# Designing a minibinder against MinC

The target is the septum formation inhibitor MinC from Pseudomonadota, a protein that helps bacteria position their division site.

Target sequence: MESARAAGLAAAPDAPPARAEAPAAEVREVVREVVHEVEVVREVPVAGPGTVVVDKPLRSGQQVYARGADLVVMAVVSFGAEVIADGNIHVYAPLRGRAIAGARGNTEARIFSTCLEPQLVSIAGIYRTTETELPDNVRGKPAQVRLDGEKLLFEPLA

Starting binder, 91 residues: DKKKKKRKKEKRELEKALKKLQKKVKKLKKKRKKLKKKDDESIDNMIKVAENMLKQFARELKSGKLSIKTLRELFQFIYRQYKYLADEINN

Here is the predicted structure of the unmutated complex.
Amino acid sequence: MESARAAGLAAAPDAPPARAEAPAAEVREVVREVVHEVEVVREVPVAGPGTVVVDKPLRSGQQVYARGADLVVMAVVSFGAEVIADGNIHVYAPLRGRAIAGARGNTEARIFSTCLEPQLVSIAGIYRTTETELPDNVRGKPAQVRLDGEKLLFEPLA
Amino acid sequence: DKKKKKRKKEKRELEKALKKLQKKVKKLKKKRKKLKKKDDESIDNMIKVAENMLKQFARELKSGKLSIKTLRELFQFIYRQYKYLADEINN
């Protein structure tokens, strides 16, 4: 185990410039540059939204809104129920109600379900009702909904 | 005949409601610009979301392809999104 590695990372920011040195010094300087790049990536934490998990079925007239977060629903979203998230929505059960992802304008948000039978889906304000049926390859099957430009795409998961 | 007359009345009611909601979104847009809150680009995105929803609803109402029941449910959905936007701007 190399204990000097841990101490060296903390102690080596001031390596002398312009030192013509043996390969060992050159290797140390390259390692420091790589560690700095990793630290810069770690120092830019993306404040991720939380995830709201709903374990109970949602019945007609019920609504859940995961503000600033993703939403995971582990039970049926019935016809007349509504699930909303500023981020992604995952329904690991039949989705028969309404699902609104990216509600504050996140066009990269997606909707996932193991059984996609919704009344309405929406991503970032682009919506689709299913009064006109979804294609057979996604209707009632594991599928995702994503936004491509101004068009909602419905794709099987597998 | 009686069914056709009822459908036309319901469509006209939705058209009036659409115009009122369009005015409300326009007022919120003006209010947002006066506040000049540059820290919250998400409000500007929510306004665009509301405007896009209303544009799509107007097209669907004009096309006649969706039932009146579906159009009412869509309008209620869009109105709830407007209320979320209004709460963000007013609070």

The site is a mostly β-stranded surface, with Ile84, Ile100, Leu120 and Tyr127 lying among charged residues such as Arg67, Glu82, Arg98, Arg104 and Glu131. The binder meets it with helices 2 and 3 and the loop between them. All structures and outcomes here come from computational prediction of the interface, not from measurement.

## 1. E73R/F77E

In binder helix 3, Glu73 grazes the target's Gln119, and Phe77 packs against Ile100, Leu120 and Tyr127. The E73R/F77E mutant is predicted to bind far worse than the starting design, which remains the baseline.

The pose shifts. Glu77 forms a salt bridge with the target's Arg98 but sits near Glu82, while Arg73 presses against Arg98. Lost hydrophobic packing and like-charge repulsion may both contribute.

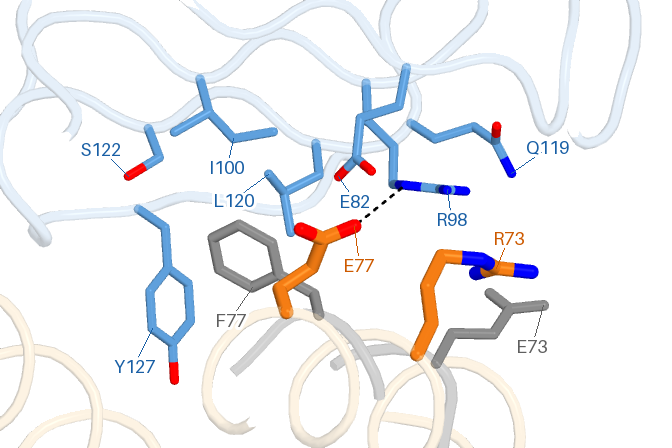
E73R/F77E near the target's Glu82, Arg98 and Ile100, with old side chains gray, new ones orange and target residues blue. Here and below, any dashes link polar atoms that lie close in one sampled model; only those that persist from model to model count as bonds in the text.

## 2. F57A/E88R

The binder's Phe57, in helix 2, hydrogen-bonds through its backbone to Tyr127; Glu88, in helix 3, forms salt bridges with Arg67 and Arg104. My read on F57A/E88R is a loss in predicted affinity.

Ala57 keeps the backbone bond, but Arg88 brings positive charge up to the target's Arg104. Turning attraction into repulsion is a plausible cause, though losing the phenyl ring may also matter.

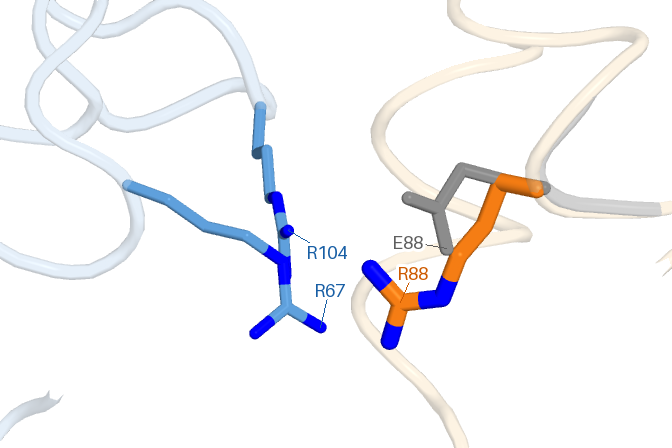
E88R with the target's Arg67 and Arg104, the old binder overlaid on the new pose.

## 3. N52K/E73D

Binder residues Asn52 (helix 2) and Glu73 only brush Gly125 and Gln119, respectively. Given N52K/E73D, the binder is predicted to bind better, and this mutant becomes the baseline.

Lys52 packs against the target's Ile126, while Asp73 makes no lasting contact. Lysine's longer hydrocarbon stem may extend the interface, but neither replacement is tested alone.

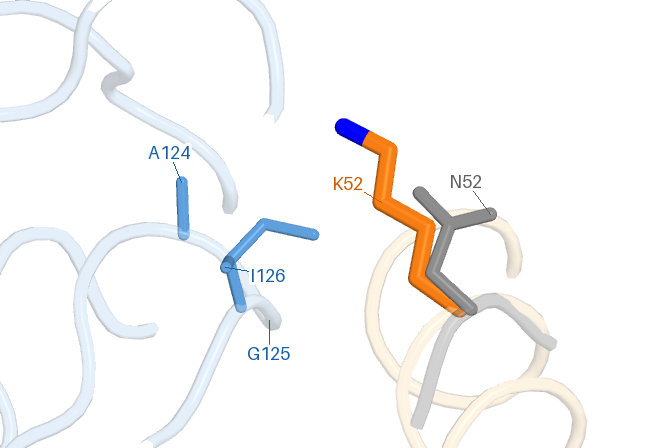
N52K beside the target's Ala124, Gly125 and Ile126.

## 4. Q56E/F57Y

The binder's Gln56 packs on Tyr127 and hydrogen-bonds to its backbone, next to the bond from Phe57. Q56E/F57Y is modelled as a far worse binder.

Tyr57 retains its backbone bond, but Glu56 only packs, and binder Glu60 loses hold of Tyr127. Unlike glutamine, a glutamate side chain cannot donate a hydrogen bond, which may explain part of the loss.

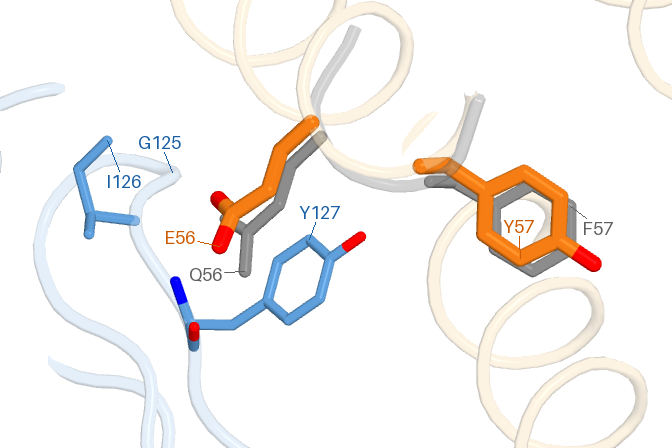
Q56E/F57Y alongside the target's Gly125, Ile126 and Tyr127.

## 5. M46Q/L74I

The binder's Met46 (helix 2) rests on Arg104, and Leu74 (helix 3) on Tyr127 and Thr129. The M46Q/L74I mutant is predicted to bind about as well as the baseline, which stays.

Both new residues keep those contacts, presumably because they are similar in size to the old ones.

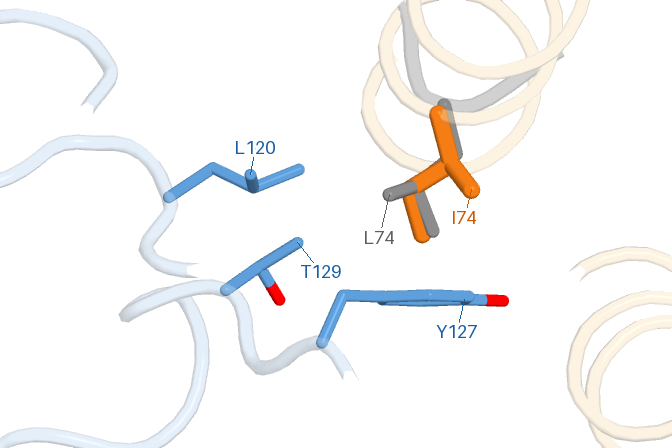
L74I near the target's Leu120, Tyr127 and Thr129.

## 6. V49L/S67R

The binder's Val49 (helix 2) packs on Ala124 and Gly125, while loop residue Ser67 bonds to Glu131 through both backbone and side chain. I read V49L/S67R as a drop in computed affinity.

Leu49 additionally reaches the target's Arg104 and Gly105. Arg67 of the binder keeps the backbone bond but trades the side-chain bond for packing. The contacts do not clearly explain the loss.

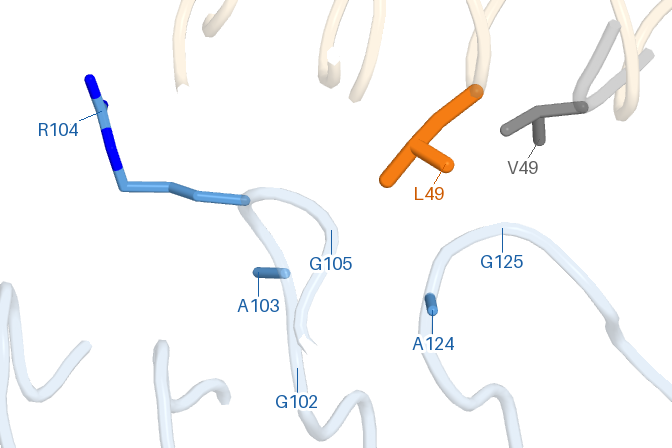
V49L among the target's Arg104, Gly105, Ala124 and Gly125.

## 7. F57E/L66H

Binder Phe57 makes its backbone bond to Tyr127, and loop residue Leu66 leans on Glu131. With F57E/L66H, the binder is expected to bind far worse.

Glu57 keeps the bond and His66 gains one to Thr129, but binder Val49, Met53 and Ser67 each lose a contact. Such scattered losses suggest that the phenyl ring may support the binder's own shape, although His66 could share the blame.

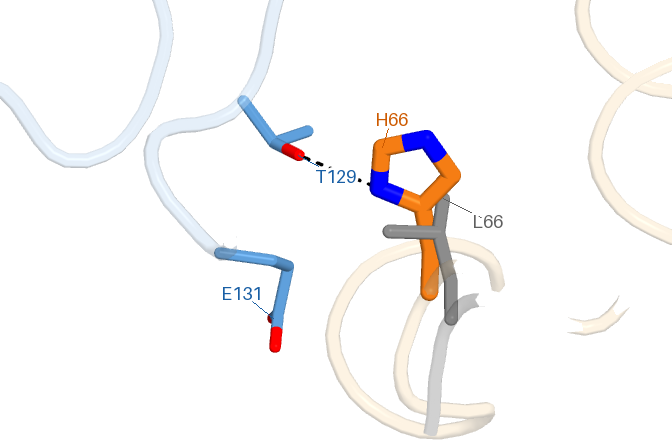
L66H beside the target's Thr129 and Glu131.

## 8. N45G/Y84R

The binder's Asn45 (helix 2) skims Arg104; Tyr84 (helix 3) hydrogen-bonds to Gln63 and packs on Tyr65 and Ile84. N45G/Y84R is predicted to be a better binder, and becomes the baseline.

Gly45 remains marginal, and Arg84 keeps the packing without the hydrogen bond. Elsewhere, binder Lys52 now meets Gly125 and Phe77 leaves Tyr127. Arginine may suit the target's nearby Glu82, but no salt bridge appears, so the gain has no clear explanation.

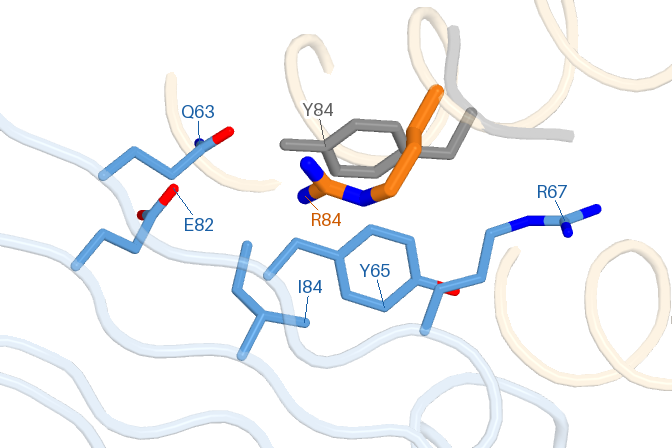
Y84R with the target's Gln63, Tyr65, Glu82 and Ile84.

## 9. L74F/E88K

Binder Leu74 lies against Tyr127 and Thr129, and Glu88 pairs with Arg67 and Arg104. The L74F/E88K mutant is expected to bind far worse.

Phe74 adds contact with Leu120, but Lys88 faces both target arginines with a like charge. This echoes mutant 2 and points to repulsion, though the bulkier ring may also be costly.

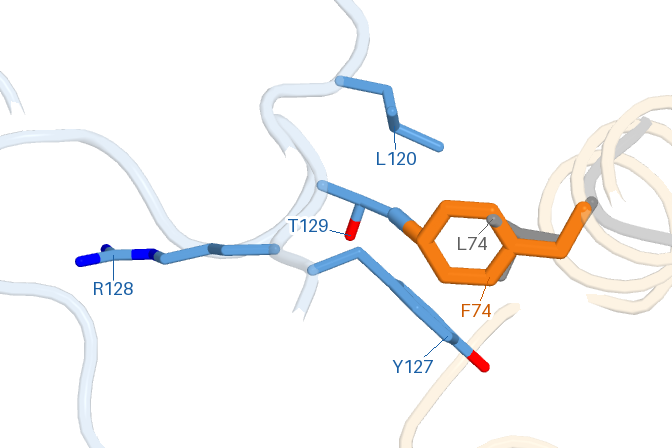
L74F near the target's Leu120, Tyr127 and Thr129, the old binder overlaid on the new pose.

## 10. E60Q/L66F

The binder's Glu60 (helix 2) packs against and hydrogen-bonds to Tyr127, while Leu66 touches Glu131. My read on E60Q/L66F is no real difference in predicted affinity, so the baseline stands.

Gln60 preserves both interactions, suggesting that the charge is dispensable. Phe66 hardly reaches the target, and binder Ser67 loses its side-chain bond to Glu131 at no evident net cost.

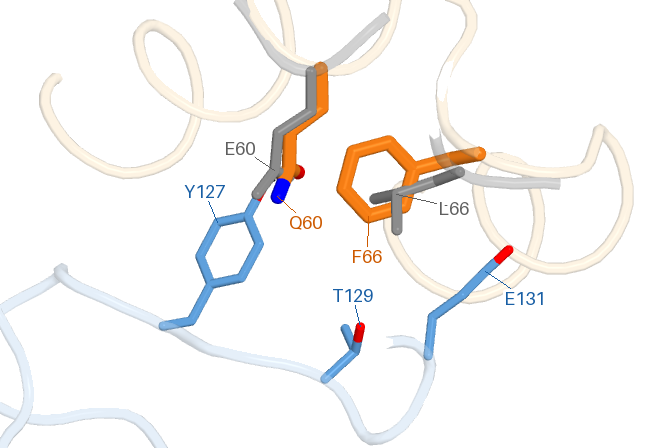
E60Q/L66F with the target's Tyr127, Thr129 and Glu131.

## 11. K52R/L74V

Binder Lys52 sits on Gly125, and Leu74 on Tyr127 and Thr129. Given K52R/L74V, the binder is expected to bind no differently, and neither replacement is kept.

Arg52 adds packing on Ile126 and a hydrogen bond to the Ala124 backbone, while the shorter Val74 loses Thr129. The changes may cancel, or both may be minor.

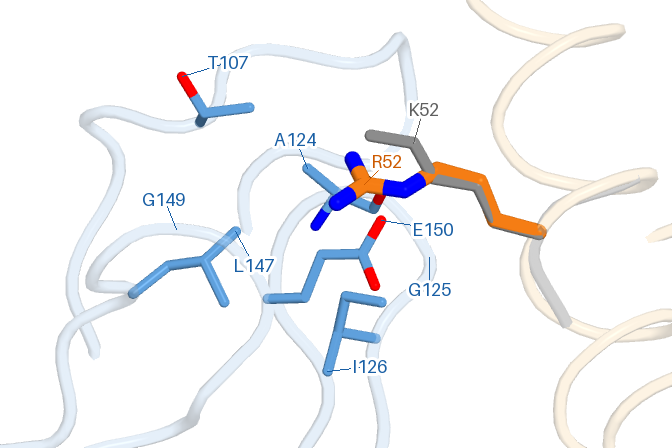
K52R beside the target's Ala124, Gly125 and Ile126.

## 12. S42Q/F77Q

The binder's Ser42 (helix 2) packs on and hydrogen-bonds to Arg104, and Phe77 covers Ile100 and Leu120. S42Q/F77Q is modelled as a worse binder.

Gln42 keeps only the bond. Gln77 bonds to Glu82 and Arg98 and still touches Ile100, but leaves Leu120. The new polar contacts may not repay the packing lost at both positions.

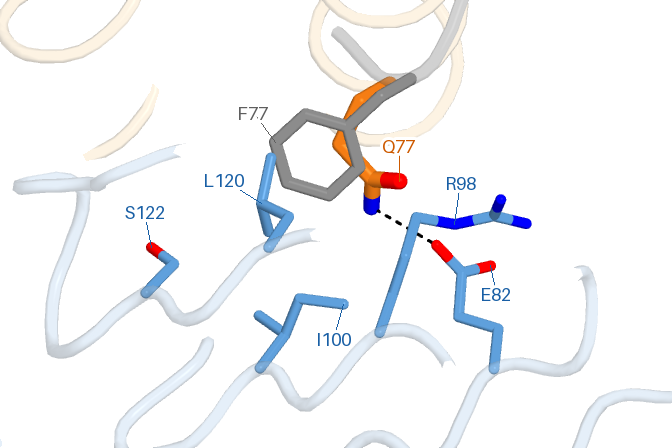
F77Q among the target's Glu82, Arg98, Ile100 and Leu120.

## 13. F77M/Q81I

Binder Phe77 packs on Ile100 and Leu120, while Gln81, a helical turn away, grazes Glu82. The F77M/Q81I mutant is predicted to bind about as well, leaving the baseline unchanged.

Met77 reaches both hydrophobic partners, and Ile81 makes no steady contact. A flexible nonpolar chain apparently can stand in for the ring.

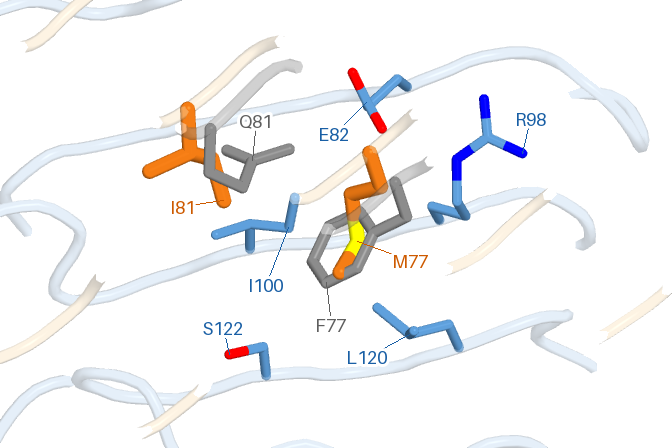
F77M/Q81I near the target's Glu82, Ile100 and Leu120.

## 14. M46N/R80M

The binder's Met46 rests on Arg104; Arg80 (helix 3) forms a salt bridge with Glu82, though close to Arg98. I read M46N/R80M as a loss in predicted affinity.

Asn46 still packs on Arg104, whereas Met80 loses steady contact with the target. The missing salt bridge is a likely cause, although asparagine is also a poorer helix former than methionine.

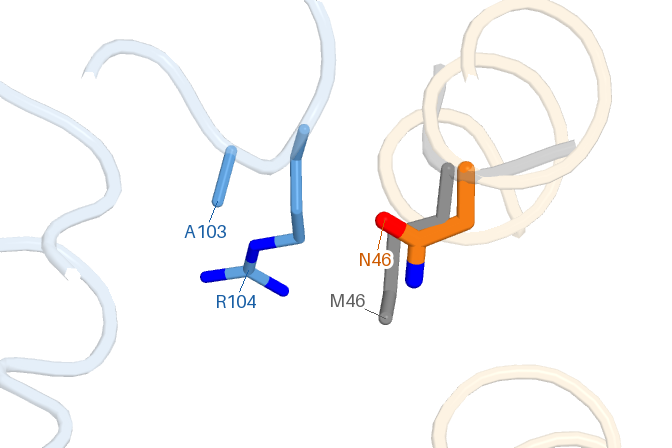
M46N beside the target's Ala103 and Arg104.

## 15. V49F/F77E

Binder Val49 now touches Arg104, Ala124 and Gly125, and Phe77 covers Ile100 and Leu120. With V49F/F77E, the binder is expected to bind about as well, so the baseline holds.

The pose shifts. Phe49 leaves Arg104 and reaches Ile100 and Ala103, and binder Arg84 bonds to the Ala103 backbone. Glu77 pairs with Arg98 and touches Ile100, despite nearby Glu82. These contacts may offset the lost ring, so glutamate at 77 is not always as costly as mutant 1 might suggest.

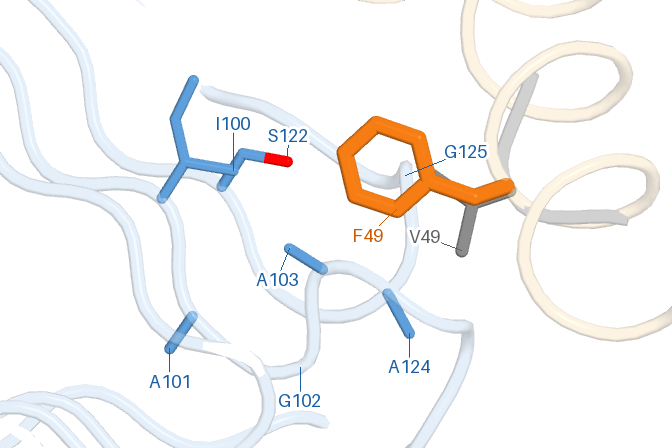
V49F near the target's Ile100, Ala103, Ala124 and Gly125, the old binder overlaid on the new pose.

## 16. E60Y/S67R

The binder's Glu60 packs on and bonds to Tyr127, and Ser67 bonds to Glu131. E60Y/S67R is predicted to be a neutral change, and is not carried forward.

Tyr60 keeps only the packing, while binder Arg67 retains the backbone bond and forms a salt bridge with Glu131. That bridge, absent in mutant 6, may help balance the lost side-chain hydrogen bonds.

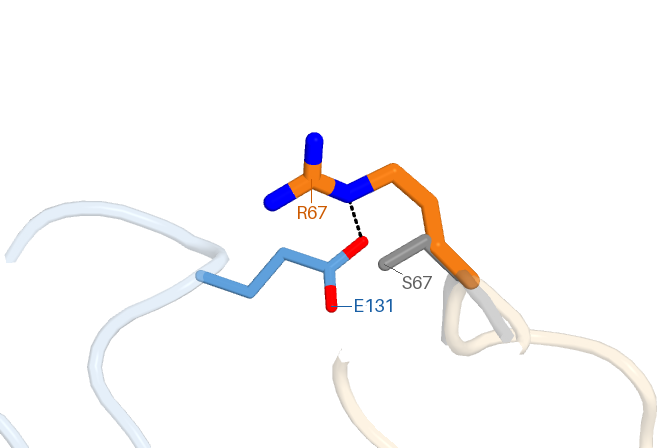
S67R beside the target's Glu131.

## The final design

The best design is mutant 8, which carries N45G/N52K/E73D/Y84R. It is predicted to bind far better than the start, with a confidently modelled interface.

Final sequence: DKKKKKRKKEKRELEKALKKLQKKVKKLKKKRKKLKKKDDESIDGMIKVAEKMLKQFARELKSGKLSIKTLRDLFQFIYRQYKRLADEINN

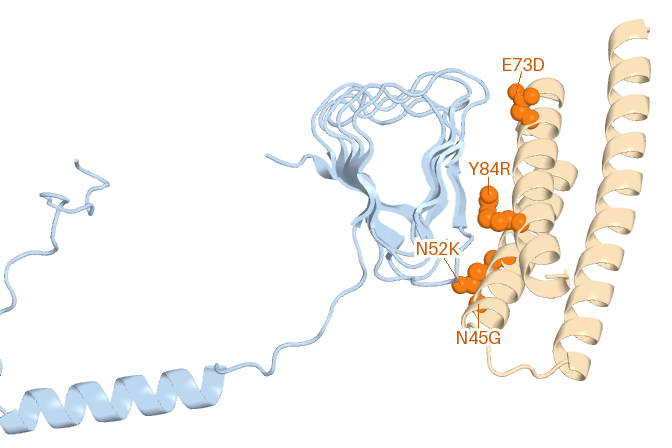
The final complex, with the target pale blue, the binder pale orange and side chains that differ from the start as orange spheres.

## What MinC wants from a binder

Because replacements come in pairs, these preferences are inferences. The predictions favor complementary charges along binder helix 3: glutamate at 88 for the target's Arg67 and Arg104, and arginine at 80 for Glu82. They argue against a positive charge at 88.

Around the target's Tyr127, they favor keeping binder Met53, Gln56 and Phe57. Every mutant that replaces Phe57 is predicted to bind worse, even though its backbone bond survives. Binder position 74 accepts leucine, isoleucine or valine, while 77 suits phenylalanine or methionine over Ile100 and Leu120. A polar residue at 77 is risky, holding level only alongside Phe49 in a shifted pose.

At the edges, the predictions favor lysine or arginine at binder position 52, near the target's Gly125 and Ile126, and the Gly45/Arg84 pairing. Binder positions 46 and 60 tolerate some variety, and added contacts alone do not reliably improve predicted binding.